# Changing a minibinder against a lipocalin domain protein

A phenylalanine on a loop, with arginines and lysines nearby, marked the binding site on the target, a lipocalin/cytosolic fatty-acid binding domain-containing protein from Clostridiaceae. A 92-residue minibinder met this site mainly through its second helix. All structures and binding outcomes here were computed, and none was measured.

Target sequence: MSDEVLLKMEGRWYLQYSGCPLWTRPDVSTVSFYYKVQHKGEVLIVGDRVEYKKKGRMRFRLGYDTPVQGIAATFRWRGKGVNRTFRKHFEVTILKEEYMVLFFEKTLTSPTSIDVVTRKRNLSAGEVQEIFAMLREDPTVKDYVKDLLPVRQS

Starting binder sequence: MSLRKLLSKDKFFKLFEKFLKEFFSKNPNPTAEQLKEALMDFIDQAEVFFPGLDRDDFIYVLNKHKDEILEIMSKNLKDQAEQLFQDLIDYV

This is the structural model for those sequences.
């Protein structure tokens, strides 16, 4: 995993489209992912904060993303503190300046899904069309585009 | 019930029980409000990790194991355990 990938993913991304039903629920909105590159000893890890509104309250999911050695753009996520028993793997399959796609492999307990995140909170119709054109061509994500639903921004 | 949903329900309770025991291990004299906030945080994380489980699934599992949950909570918060359990159900 190159440090360039970590630096490009750092900062805030707004969740625009998701195949995960949690993020598209009527009572969930204003979802963003905040990534901060940190040192853990001699290696780099990523602080991972999901911010969202649920039932009128701002909520936070805290964790850490550790790069998987020998696999490009793949991370092992773990919850922070008492929630460290929550674990998941994901890949950054598309990483552009203005948008990024996260890919979550299916497990025995969850189906495969993707998340589309952007630097801007509000996208034009043209920007959305450009992103979806790229998604339909990417062999790792194109089959999951049909499952994407918009995430509520307000 | 699908195998994925059954496995998810079983794993959810195992993680909840471990979370609760670890909470009291790290917080031997907690306030009810401290536990309530931790319960909400746990549920929020669990909802992301178990996307195949809906609200009714979480409530079913928690009610199924109510006596075990109350026993754990009552070690430190005996007088508030019933209300804390109801607050948890209401939050879900």
């Amino acid at each position: 995993m190159s440090d360039e990938v970590l630096l490009k993913m750092e900062g805030r991304w707004y969740l625009q489209y998701s195949g995960c039903p949690l993020w598209t629920r009527p009572d969930v909105s204003t979802v963003s992912f905040y990534y901060k590159v940190q040192h853990k000893g001699e290696v780099l890890i990523v602080g991972d904060r999901v911010e969202y509104k649920k039932k009128g309250r701002m909520r936070f999911r805290l964790g850490y993303d550790t790069p998987v050695q020998g696999i490009a753009a793949t991370f092992r996520w773990r919850g922070k503190g008492v929630n460290r028993t929550f674990r998941k793997h994901f890949e950054v399959t598309i990483l552009k300046e203005e948008y990024m796609v996260l890919f979550f492999e299916k497990t025995l307990t969850s189906p495969t899904s993707i998340d589309v995140v952007t630097r801007k909170r509000n996208l034009s119709a043209g920007e959305v069309q450009e992103i979806f054109a790229m998604l339909r061509e990417d062999p790792t994500v194109k089959d999951y585009v049909k499952d994407l639903l918009p995430v509520r921004q307000s | 019930m699908s195998l994925r949903k059954l496995l998810s329900k079983d794993k959810f309770f195992k993680l909840f029980e471990k979370f609760l025991k670890e909470f009291f291990s790290k917080n031997p004299n907690p306030t009810a409000e401290q536990l309530k906030e931790a319960l909400m945080d746990f549920i929020d994380q669990a909802e992301v990790f178990f996307p195949g489980l809906d609200r009714d699934d979480f409530i079913y599992v928690l009610n199924k194991h109510k006596d075990e949950i109350l026993e754990i909570m009552s070690k430190n918060l005996k007088d508030q355990a019933e209300q804390l359990f109801q607050d948890l159900i209401d939050y879900v």

Each step made one change to the working design, the best binder predicted up to that point.

Step 1. Binder Pro51, in the loop after helix 2, rested against target Pro21 and Ser110 and was changed to Met. Against the starting design, the variant won on predicted affinity by a wide margin and became the working design. Met51 kept both neighbours, reached target Cys20 and Pro111, and formed backbone hydrogen bonds with Thr109 and Ser110. The longer side chain probably helped, as may the backbone NH that proline lacks.

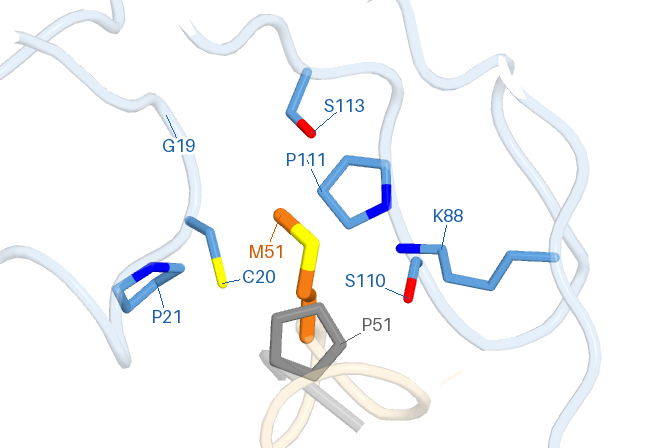
Pro51 to Met, with the old side chain gray, the new one orange, and target residues including Cys20, Pro21, Ser110 and Pro111 blue. The close-ups each come from a single predicted structure, whose polar contacts are dashed; the description keeps to bonds found in a majority of the models.

Step 2. Binder Arg55, in helix 3, was changed to Met. It had touched target Arg25, close to that residue's positive charge and that of Lys55. Following the change, the target was predicted to be bound far worse than by the working design, so Arg55 stayed. The variant could not be placed reliably, and the contacts did not explain why removing an apparent repulsion hurt.

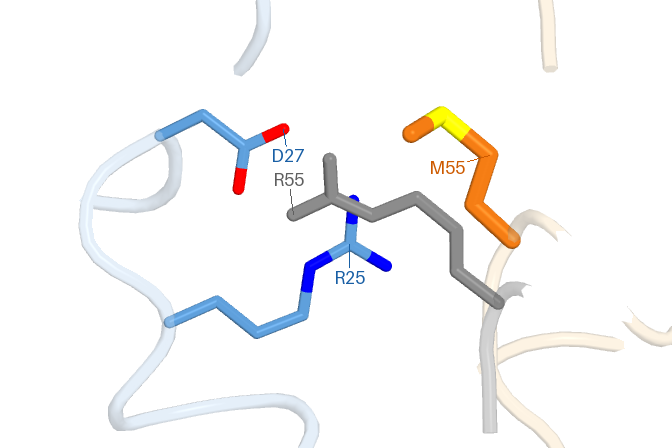
Arg55 to Met, beside target Arg25 and Asp27.

Step 3. Binder Phe49, in helix 2, lay against target Phe86 and Thr109 and was changed to Val. For modelled binding, this was about neutral, and it was not kept. Val49 preserved the Phe86 contact and the backbone hydrogen bonds to target Thr109 and Ser110. New packing against target Lys88 may have offset the loss of the ring.

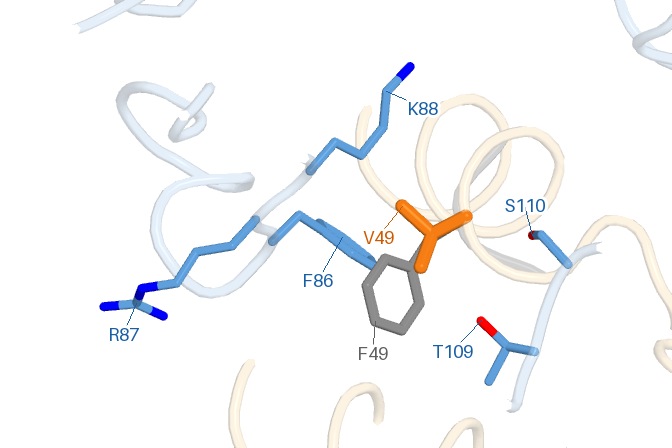
Phe49 to Val, with target Phe86, Lys88, Thr109 and Ser110.

Step 4. Binder Tyr91, in helix 4, touched target Lys54 and hydrogen-bonded to Arg59 before being changed to Glu. The predicted interaction was essentially unaffected, and Tyr91 remained. Glu91 formed salt bridges with target Lys54 and Arg57, but binder Glu47 lost its own bridge to Lys54, so gains and losses perhaps cancelled.

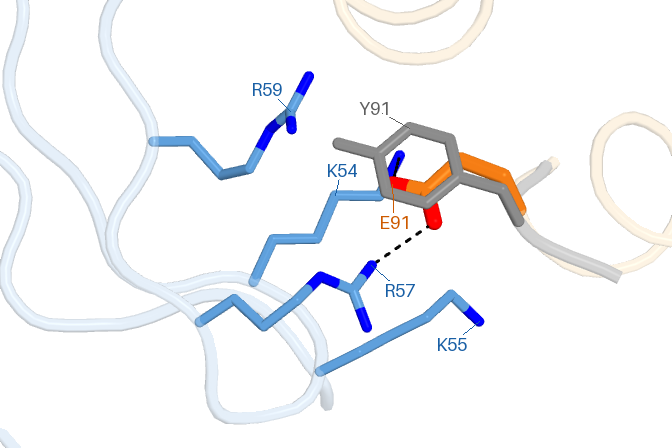
Tyr91 to Glu, near target Lys54, Lys55, Arg57 and Arg59.

Step 5. Binder Phe49, the neighbour of target Phe86 and Thr109, was changed to Tyr. The variant roughly tied with the working design on computed affinity and was set aside. Tyr49 made the same contacts, suggesting that its hydroxyl added little.

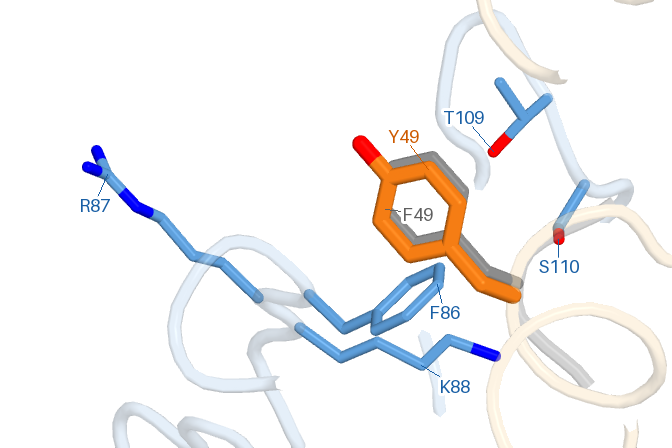
Phe49 to Tyr, with target Phe86, Lys88, Thr109 and Ser110.

Step 6. Binder Phe49, still against target Phe86 and Thr109, was changed to Leu. The target was then expected to be bound worse than by the working design, which kept Phe. Leu49 retained the backbone hydrogen bonds but leaned only on Phe86. Phe, Tyr and Val each had a second packing partner, which may have mattered more than size or aromaticity.

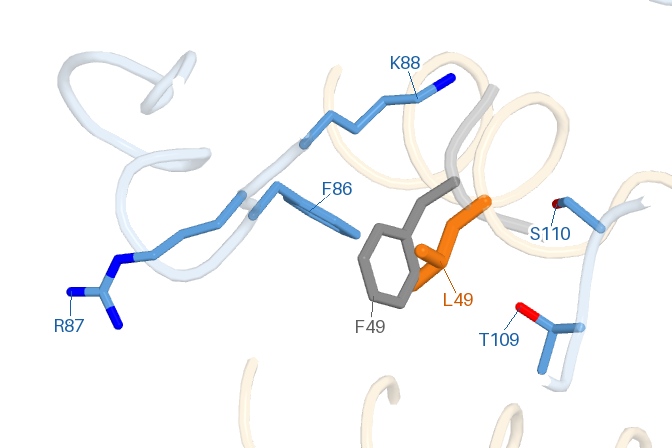
Phe49 to Leu, with target Phe86, Lys88, Thr109 and Ser110.

Step 7. Binder Asp90, in helix 4, only grazed target Lys55 and was changed to Leu. As far as predicted binding went, the change was about neutral and was not carried forward. Leu90 gained a backbone hydrogen bond with Lys55, but the position was probably too peripheral to matter much.

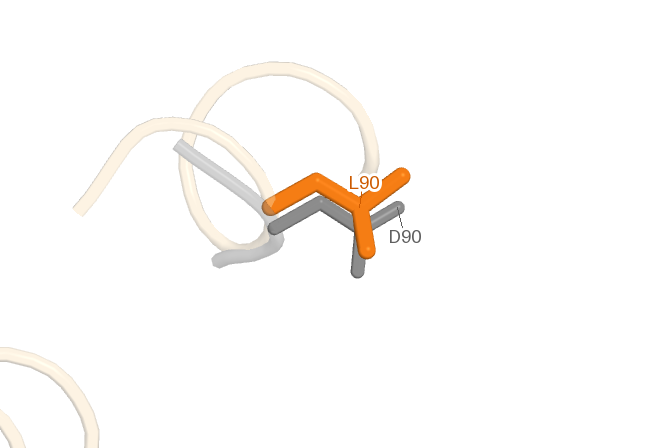
Asp90 to Leu, with no target residue near enough to be drawn.

Step 8. Binder Asp44, in helix 2, was changed to Gln. It had touched and hydrogen-bonded to target Tyr52 and formed salt bridges with Lys54 and Arg59. The modelled interaction suffered badly, and Asp44 was retained. No dependable binding arrangement emerged. Being neutral and longer, Gln presumably gave up the salt bridges and fitted less well beside Tyr52.

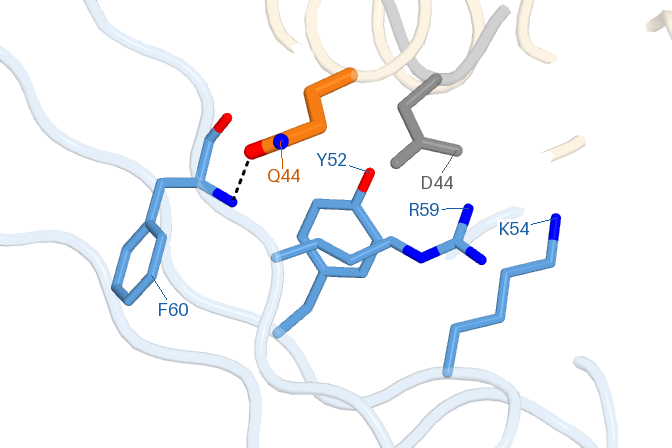
Asp44 to Gln, with target Tyr52, Lys54 and Arg59.

Step 9. Binder Arg55, near the positive target residues Arg25 and Lys55, was changed to Glu. Against the working design, the variant lost heavily on predicted affinity and was discarded. Its position on the target was uncertain, although simple charge pairing would have favored Glu. Since Met also fared poorly, Arg55 may have had a role the contacts did not reveal, perhaps within the binder itself.

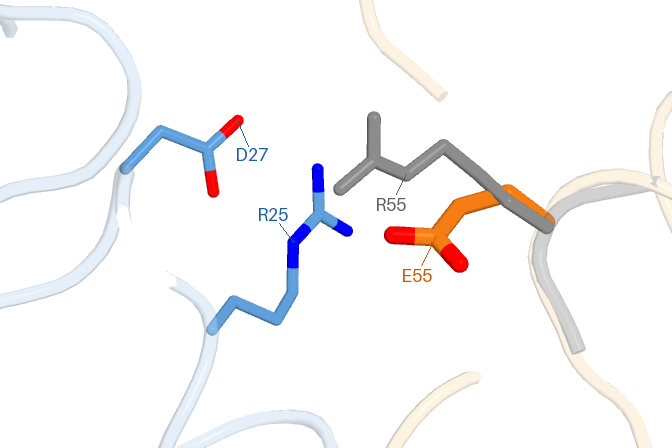
Arg55 to Glu, laid onto the earlier design's pose, beside target Arg25 and Asp27.

Step 10. Binder Phe50, in the loop after helix 2, touched target Thr109 and was changed to Lys. Following this, the target was predicted to be bound far more weakly, so Phe50 stayed. There was no trustworthy model of the complex. A charged chain in place of the hydrophobic ring may have unsettled the loop that paired with the target's backbone.

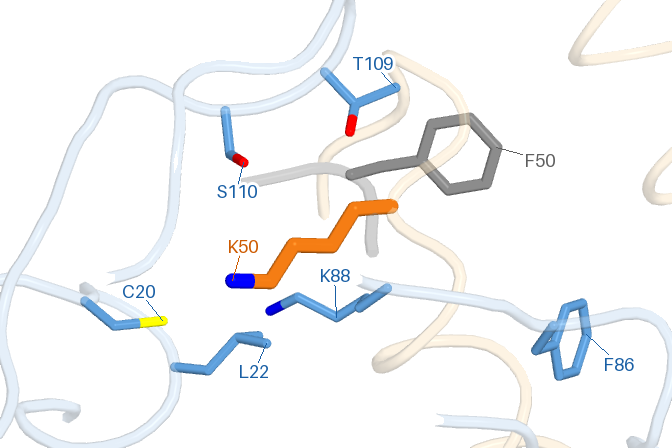
Phe50 to Lys, among target Cys20, Leu22, Phe86 and Thr109.

Step 11. Binder Val48, in helix 2, sat against target Leu22 and was changed to Phe. For computed binding, the change was roughly neutral and was not adopted. The ring reached target Arg61, Trp77, Lys88 and Phe104 but left Leu22. There was apparently room for a larger group, though extra contacts alone brought no advantage.

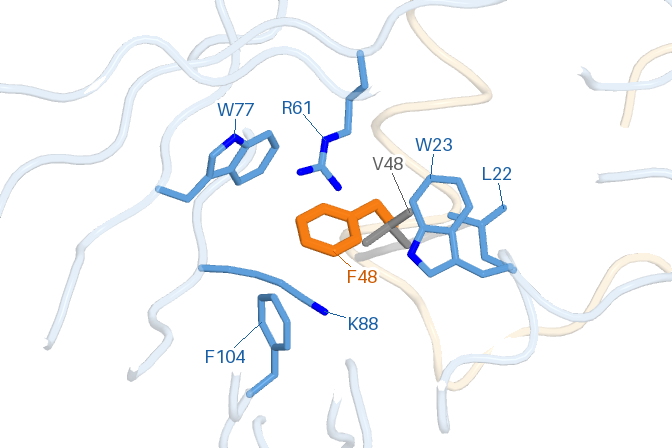
Val48 to Phe, with target Leu22, Arg61, Trp77, Lys88 and Phe104.

Step 12. Binder Met51, nestled among target Cys20, Pro21, Ser110 and Pro111, was changed to Lys. The predicted interaction was largely unaffected, and Met51 remained. Lys51 kept the packing and backbone hydrogen bonds and added a hydrogen bond to target Ser113. This suggested that a long, flexible side chain and an available backbone counted for more than the chemistry at the tip.

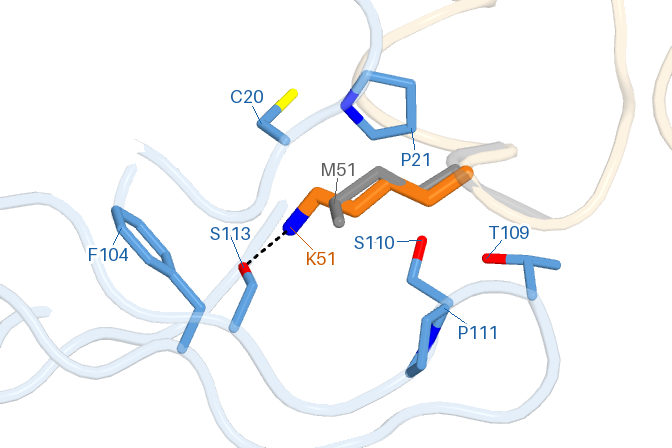
Met51 to Lys, with target Cys20, Pro21, Ser110, Pro111 and Ser113.

Step 13. Binder Gln45, in helix 2, contacted target Arg61, Trp77, Asn83 and Phe86 and was changed to Glu. The variant beat the working design on predicted affinity and replaced it. Glu45 held the same neighbours and added a salt bridge to Arg61. Gaining a complementary charge with almost no change in shape was the likely reason, even though binder Asp44 lost its bridge to target Arg59.

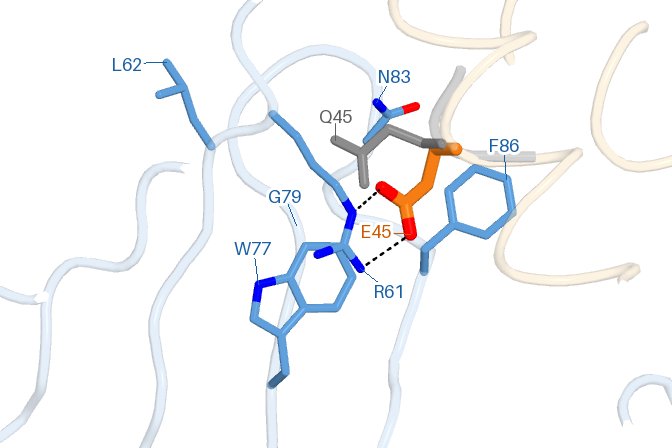
Gln45 to Glu, with target Arg61, Trp77, Asn83 and Phe86.

Step 14. Binder Phe19, in helix 1, rested on target Val82 and was changed to Met. Afterwards, the target was expected to be bound better than by the working design, and the change was kept. Met19 also touched Val82, so the contacts did not explain the gain. A flexible side chain may simply have fitted more comfortably.

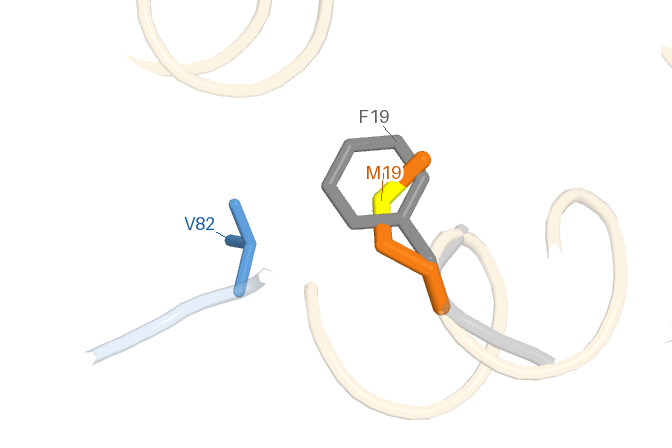
Phe19 to Met, beside target Val82.

Step 15. Binder Glu47, in helix 2, touched target Leu22 and formed a salt bridge with Arg25 before being changed to Gln. For predicted binding, the change was beneficial, and it was adopted. Gln47 stayed against Leu22 and hydrogen-bonded to Arg25, while binder Tyr91 and Val92 gained backbone hydrogen bonds with target Lys54. Those bonds may have helped, and a neutral amide is also generally easier to withdraw from water than a carboxylate.

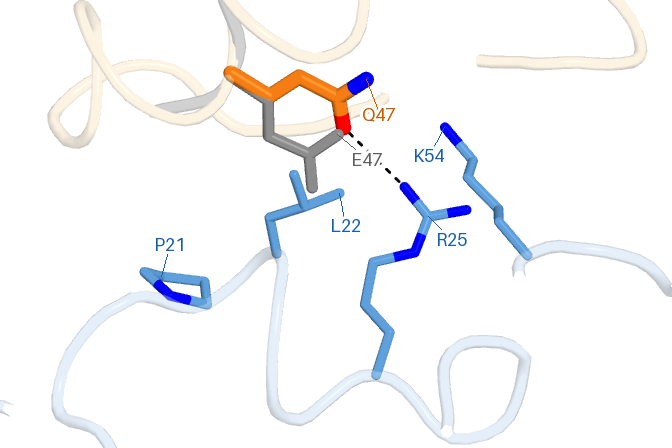
Glu47 to Gln, with target Pro21, Leu22, Arg25 and Lys54.

The best design combined Pro51 to Met, Gln45 to Glu, Phe19 to Met and Glu47 to Gln. It was predicted to bind far better than the starting design, with a confidently modelled interface.

Final binder sequence: MSLRKLLSKDKFFKLFEKMLKEFFSKNPNPTAEQLKEALMDFIDEAQVFFMGLDRDDFIYVLNKHKDEILEIMSKNLKDQAEQLFQDLIDYV

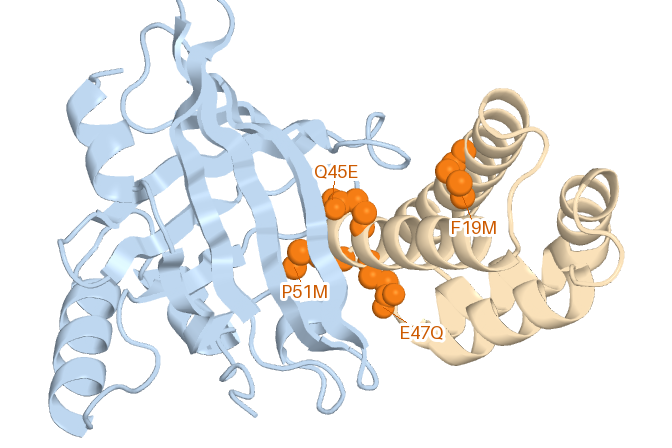
The whole final complex, with the target pale blue, the binder pale orange, and side chains that differ from the start as orange spheres.

The predictions favored an interface carried by binder helix 2 and the following loop. On the helix, they favored Asp44 facing target Tyr52 and Lys54, Glu45 paired with target Arg61, and neutral Gln47 beside target Arg25. In the loop, they favored Phe50 and a long side chain, Met or Lys, at position 51, with the backbone bonded to target Thr109 and Ser110. Binder position 48 accepted Val or Phe, and position 49 accepted Phe, Tyr or Val. On helix 1, Met19 was preferred to Phe against target Val82.

The predictions argued against Pro at binder position 51, Gln at 44, Leu at 49, Lys at 50, and Met or Glu in place of Arg55. Although the site was rich in positive residues, they rewarded negative charge only at particular positions, namely 44 and 45.